Designing a nanobody against a bacterial lysozyme

A valine on one helix of the target, a lysozyme from a Pseudomonadota bacterium, is the landmark of this site: several side chains of the starting nanobody gather around it. All structures and outcomes here are computed, and none is measured.

Target sequence: MIDEFEAVQRLSLHEGIRLQPYRCPRGFLTIGVGRNLQTNPLSREEIKILGRRDLSSGITRQEAFFLLRGDIRRTLEKCRKEIPFFDNLDDERQYVLVDMAFNMGIGGLLKFQKMLAFIGVGNYRQAAAELLSSRYARQVRIRAERLAQTLQTGRWRL

Starting nanobody: QVQLVESGGGSVQAGGSLRLSCAASGVRYRILAAGWFRQAPGKQREFVAAIESDSDRTYYADSVKGRFTITRDNAKNTMYLQMDSLKPEDTAVYYCNAFGVSSLGRLALYWGQGTQVTVSS

Folding the sequences together gives this model.
């Protein structure tokens, strides 16, 4: 997997950073870098480190990155557990899958069966084509283009 | 429990041909795609060819296109790689793999143990 600080920067670019509570497009209470507080409430450990459970007054940028690092680690763990080839991928292609799972959840990522099959057999060109032809790609546009290019080439570019 | 067993490797002169087989056995996931990789000493593993199970559409690395042909026999659960016009740079261990999905949506990737192909000048 790529360096955690690099993953924080890339996901912050794709998700944005909000220091006050807001509603995401699906109507869920959200804060920081895409942290859905309703489906992913603060853990006991997160409450202890933040020193509070009520975020209605907002968070700092550093608190947003703290929450994001925790979400990245949990997403990475889910990918390793559910995707049989995950540990055999290079760092950049691992990031593509983590970015997608962060955005849509691991269950959503696992529905990309043809893309995952092509990644698994090493046909990265066709894996990228499957991603770009998806409804997801039409919804997120440039994000999907960056992820597909990285999937095809093994190299991240803006 | 699915096992993939490669066979058909060996030594040939440049310009020669080999046919690799990849036989699958065991409990079934639905296979979505299968393929071949190769790894030469000191090099990274390289994609060679793949076949998509539902369409039988085939895909090839540029370095083997026109020389290698991947096929599948569903009745025998066996995949083949016909390798023609072999070159010394085709020398590698060849691995087959298959990606499957269970009826419950669980994913699996299966690998063979590899078969040596050696092409001498």
């Amino acid at each position: 997997m790529i360096d955690e600080f690099e993953a924080v920067q890339r996901l912050s670019l794709h998700e944005g950073i909000r220091l006050q509570p807001y509603r995401c497009p699906r109507g869920f209470l959200t804060i920081g870098v895409g942290r859905n507080l309703q489906t992913n409430p603060l853990s006991r450990e997160e409450i202890k480190i933040l020193g509070r459970r009520d975020l209605s007054s907002g968070i700092t940028r550093q608190e947003a990155f703290f929450l994001l690092r925790g979400d990245i680690r949990r997403t990475l763990e889910k990918c390793r557990k559910e995707i049989p080839f995950f540990d055999n991928l290079d760092d950049e292609r691992q990031y593509v899958l983590v970015d997608m799972a962060f955005n849509m959840g691991i269950g959503g990522l696992l529905k990309f069966q043809k893309m995952l099959a092509f990644i698994g057999v090493g046909n990265y060109r066709q894996a990228a084509a499957e991603l770009l032809s998806s409804r997801y790609a039409r919804q997120v546009r440039i994000r999907a283009e960056r992820l597909a290019q990285t999937l095809q080439t093994g190299r991240w570019r803006l | 429990q699915v096992q993939l067993v490669e066979s058909g490797g060996g030594s040939v002169q440049a310009g020669g041909s080999l046919r690799l087989s990849c036989a699958a056995s065991g409990v079934r996931y639905r296979i979505l795609a299968a393929g071949w990789f190769r790894q030469a000493p000191g090099k990274q593993r390289e994609f060679v060819a793949a076949i998509e199970s539902d369409s039988d559409r085939t895909y090839y690395a540029d370095s083997v296109k026109g020389r290698f042909t991947i096929t599948r026999d569903n009745a025998k659960n066996t995949m083949y790689l016909q390798m023609d016009s072999l070159k010394p740079e085709d020398t590698a261990v060849y691995y087959c793999n298959a990606f499957g999905v269970s009826s419950l949506g669980r994913l699996a990737l299966y690998w063979g143990q590899g078969t040596q192909v050696t092409v001498s000048s």

Numbering is sequential along each chain, with no antibody scheme applied. The landmark is target V121. Every mutation is in the binder, and each candidate is built on and compared with the baseline, the best design so far.

Candidate 1. V101I, in CDR3, is predicted to give a worse binder. Binder V101 only grazes target Q113, and isoleucine's extra carbon lets it pack there. However, the salt bridge between binder E52 and target K114 disappears, a loss that may outweigh the added packing.

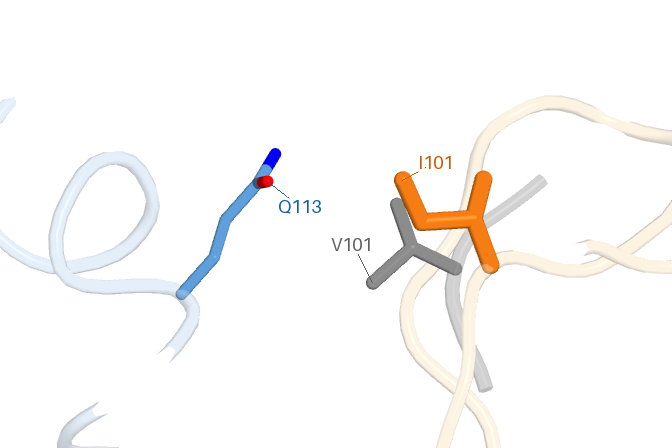
V101I beside target Q113, with the old side chain gray, the new one orange and target residues blue. Here and below, any dashes link polar atoms that lie close in one sampled model; some don't hold up in repeat predictions, and the text doesn't count them.

Candidate 2. With A33S and A34I in CDR1 and F99A and L109H in CDR3, the binder is expected to prove far inferior. No reliable pose emerges. In the baseline, A33 rests on target V121 and A34 skims it, F99 covers target F85, L116 and A117, and L109 meets P84, F85 and G120. Smaller or more polar side chains plausibly suit this nonpolar patch poorly, though no single mutation can be blamed.

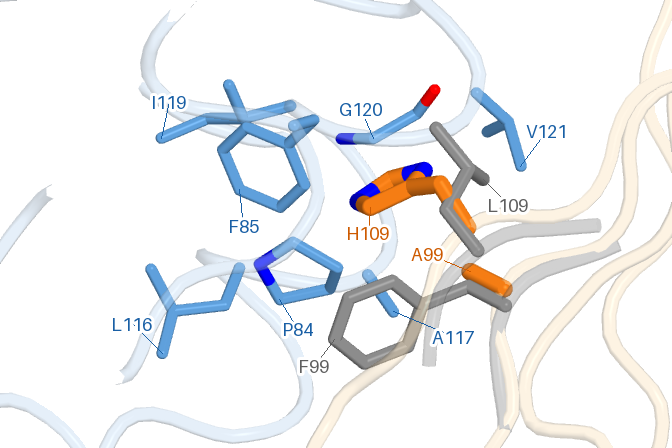
F99A and L109H, laid onto the baseline pose, near target P84, F85, L116 and A117.

Candidate 3. G35Y, in CDR1, greatly weakens predicted binding. Glycine has no side chain and sits just within reach of target V121. With tyrosine the complex cannot be placed with confidence, which suggests there is no room for a ring.

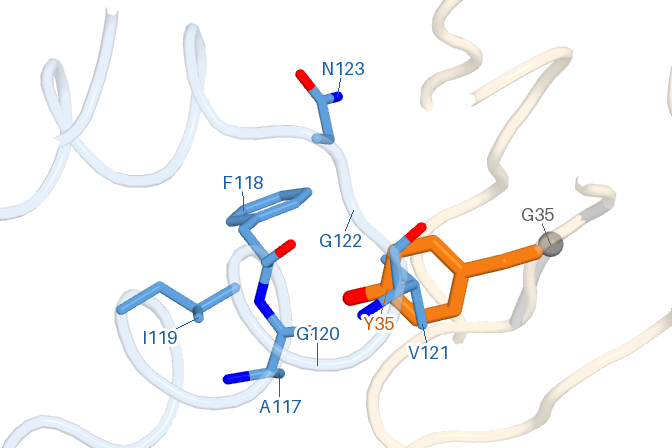
G35Y, laid onto the baseline pose, near target G120, V121 and G122.

Candidate 4. With A50Q and Y59W in CDR2 and N97D and F99H in CDR3, the binder's modelled hold is far weaker. The pose becomes uncertain. Baseline A50 and N97 border target V121, while Y59 lies against target F118, N123 and Q126. A charge beside the valine could be costly, as could the extra bulk or the more polar ring at 99, but their effects cannot be separated.

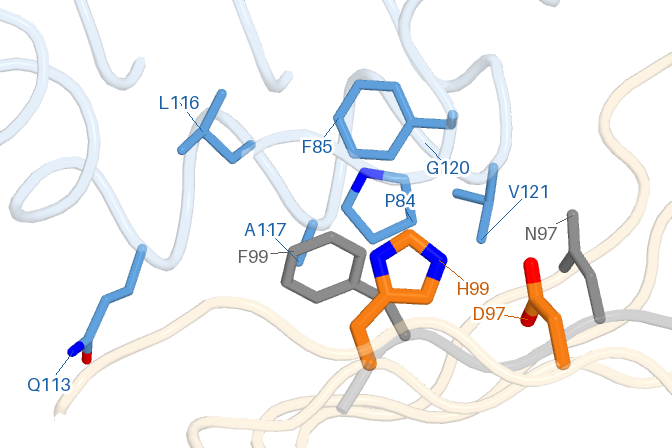
F99H and N97D near target F85, L116, A117 and V121.

Candidate 5. Within CDR3, V101M sharply decreases predicted affinity. Methionine packs against target Q113, but binder L32 loses its own contact with that residue. As with isoleucine, closer packing here comes with a loss elsewhere, although these contacts hardly explain so large a drop.

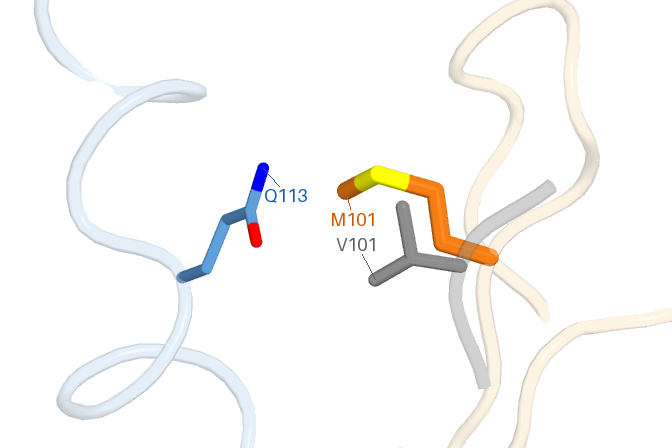
V101M beside target Q113.

Candidate 6. Under A50D and E52D in CDR2 and L107H and L109Y in CDR3, the computed interface becomes much weaker. No dependable pose remains. Baseline E52 pairs with target K114, L107 touches target P84 and L110, and L109 also lies on P84. Both leucines give way to more polar rings and an acid arrives near target V121, any of which might disturb nonpolar packing.

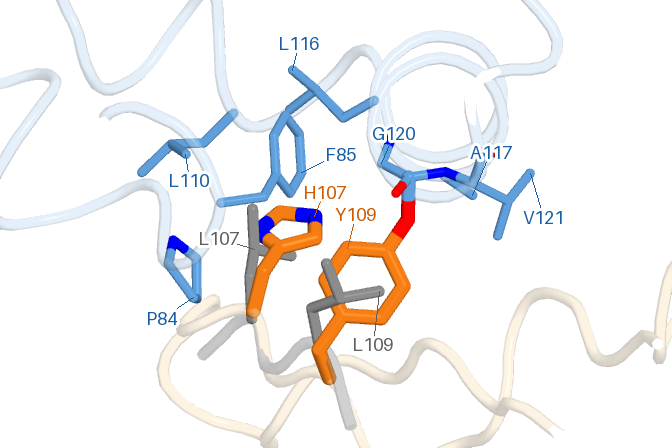
L109Y and L107H near target P84, F85, L110 and L116.

Candidate 7. E52D alone is predicted to give a better binder. Aspartate keeps both the salt bridge to target K114 and the packing on F118, so its contacts do not explain the gain. A shorter, less flexible acid may simply pay less to hold its position. E52D enters the baseline, where binder D54 also pairs with K114 and binder D62 with target R125.

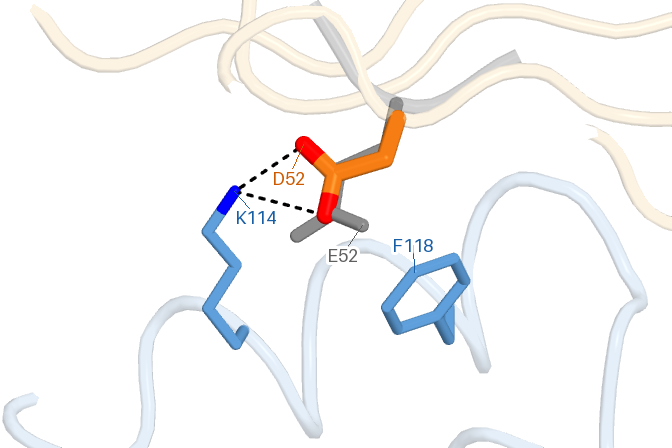
E52D beside target K114 and F118.

Candidate 8. With D52G and D54E in CDR2 and V101R and L107F in CDR3, the binder is expected to prove far inferior. Its placement is unresolved. One acid facing target K114 is removed and the other lengthened, while larger side chains replace those packing on target Q113 and P84. Disrupted charge pairing is one possible cause among several.

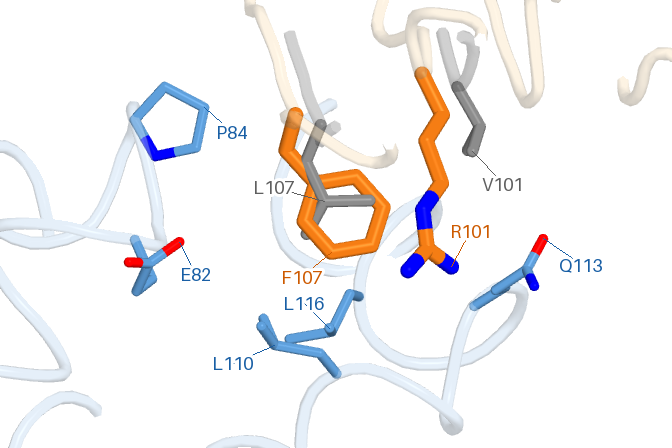
L107F and V101R near target E82, P84, L110 and Q113.

Candidate 9. F99N, in CDR3, greatly weakens predicted binding. Asparagine still touches target A117 and hydrogen-bonds to its backbone, but gives up F85 and L116. Binder L107 picks up L116 and R106 pairs with target E82, while the D62 bridge to R125 and the packing of F47 on N123 and L109 on G120 are lost. A polar amide seems a poor fit for this nonpolar surface, even with a hydrogen bond.

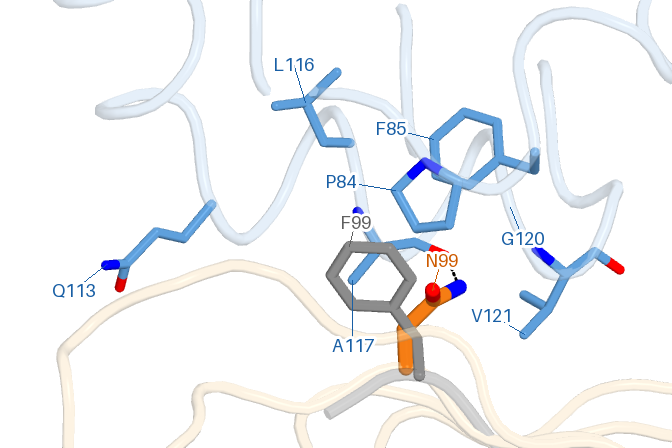
F99N near target F85, L116 and A117.

Candidate 10. With L32A and G35D in CDR1 and F99H and L109F in CDR3, the modelled hold is far weaker. No trustworthy pose is found. Alanine trims a side chain that covers target Q113 and A117, aspartate brings charge near V121, and both CDR3 mutations alter residues lying on target F85. Crowding at 35 would echo G35Y, but remains a guess.

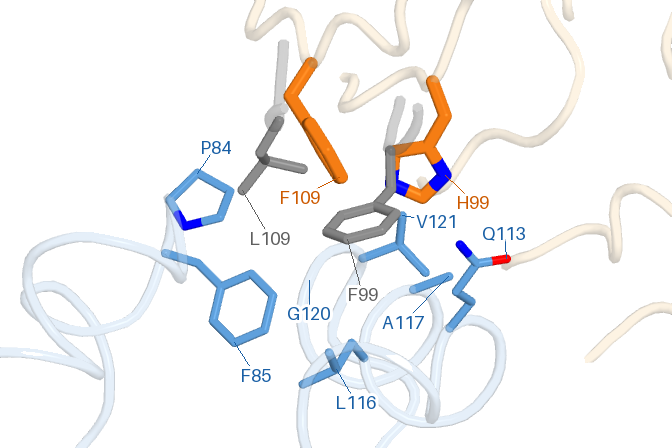
F99H and L109F, laid onto the baseline pose, near target P84, F85, L116 and A117.

Candidate 11. Within CDR2, Y59L sharply decreases predicted affinity. Tyrosine spans target F118, N123 and Q126, and with leucine the pose is no longer well defined. A broad, flat ring with a polar tip probably suits this mixed aromatic and amide surface better than a short branched chain.

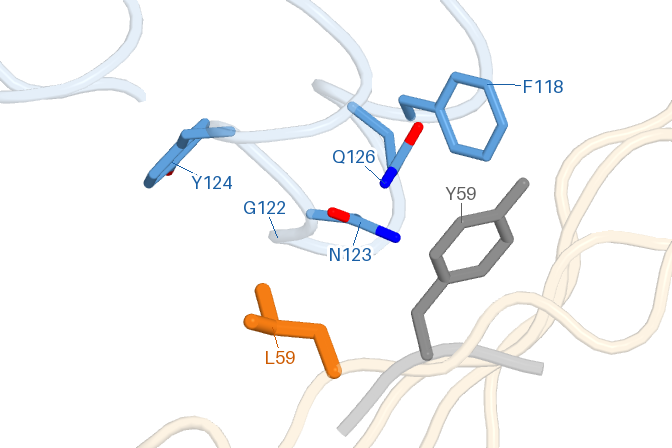
Y59L near target F118, N123 and Q126.

Candidate 12. Under Y59L in CDR2 and N97M, F99I and V101Y in CDR3, the computed interface becomes much weaker. This time there is a pose to inspect. L59 retains only target N123, M97 stays on V121, I99 meets A117 and G120, and Y101 packs on Q113 and hydrogen-bonds to the L110 backbone. Other contacts form, including a hydrogen bond from binder R57 to Q126, but framework F47 leaves G122 and N123, and D62 leaves R125. Y59L is a likely contributor, given its result alone.

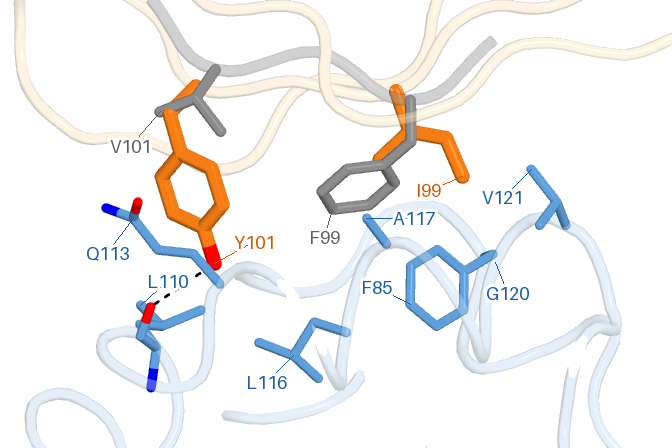
F99I and V101Y near target L110, Q113, A117 and G120.

Candidate 13. F99V, in CDR3, is predicted to give a better binder. Valine keeps target A117, releases F85 and L116, and adds G120. Binder L107 takes over L116, while L109 lets go of G120. Set beside F99N, this suggests that position 99 benefits from a compact side chain provided it stays nonpolar. F99V joins E52D in the baseline.

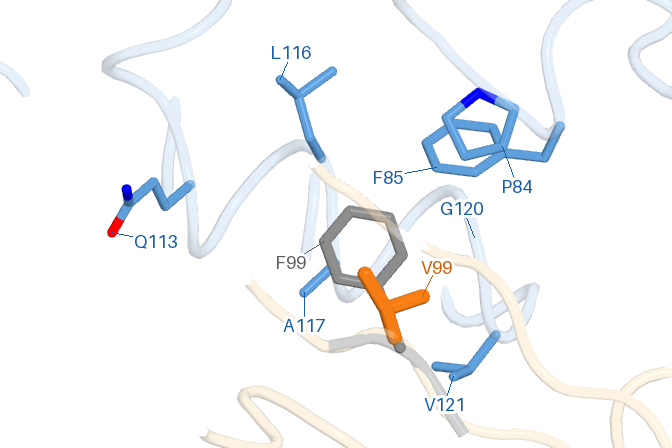
F99V near target F85, L116, A117 and G120.

Candidate 14. With D52N installed in CDR2, the binder is expected to prove inferior. Asparagine still packs on target F118, but trades the K114 salt bridge for a hydrogen bond to N123. Nearby packing shifts too: binder Y59 moves from F118 and Q126 to N123, which F47 loses. Since the two side chains are nearly the same shape, the negative charge appears to be what matters.

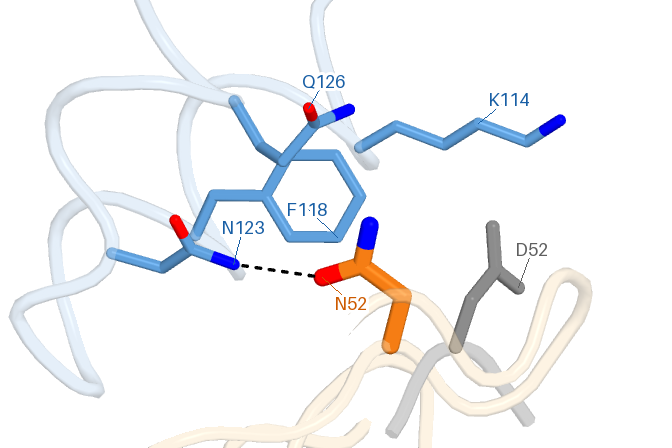
D52N near target K114, F118 and N123.

Candidate 15. G100A, R106I, L107Y and L109F, all in CDR3, together strengthen predicted binding. Y107 keeps target P84 and L116, adds L110 and Q113, and hydrogen-bonds to the L110 backbone. F109 keeps P84 and F85 and adds G120. Neither A100 nor I106 makes a steady contact, and the R106 bridge to target E82 is gone. Binder R30 gains a hydrogen bond to Q113 and V99 reaches F85, while D54 loses K114. Broader aromatic packing is a plausible explanation, but no mutation is isolated. All four are carried forward.

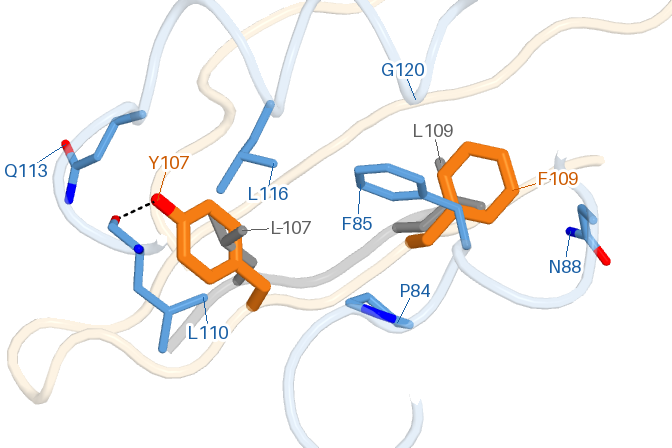
L107Y and L109F near target P84, F85, L110, Q113 and L116.

The best design overall is candidate 15, carrying E52D, F99V, G100A, R106I, L107Y and L109F. It is predicted to bind far better than the starting nanobody, and its interface is modelled with confidence.

Final sequence: QVQLVESGGGSVQAGGSLRLSCAASGVRYRILAAGWFRQAPGKQREFVAAIDSDSDRTYYADSVKGRFTITRDNAKNTMYLQMDSLKPEDTAVYYCNAVAVSSLGIYAFYWGQGTQVTVSS

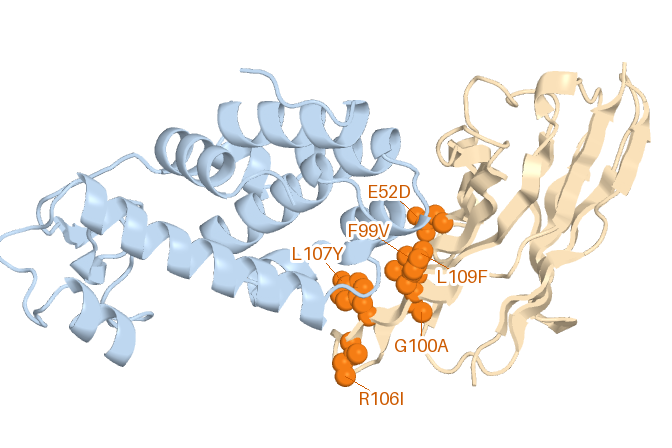
The whole final complex, with the target pale blue, the binder pale orange and side chains that differ from the start as orange spheres.

For this target, the predictions favor nonpolar cover over P84, F85, L116, A117 and G120. A compact valine at binder position 99 suits that patch, and tyrosine at 107 and phenylalanine at 109 are favored as part of a set. Around target V121, the best design keeps A33, G35 and N97, with L32 over A117 and framework F47 on G122 and N123. Toward the edge, the predictions favor a short acid at 52 for target K114 and tyrosine at 59 for F118 and Q126. Binder D62 pairs with target R125, although binder K65 leaves a like charge close by.

The predictions argue against a bulky ring at 35, a neutral amide at 52, leucine at 59, asparagine at 99, and isoleucine or methionine at 101. They favor a new contact only when the interface as a whole does not pay too much for it.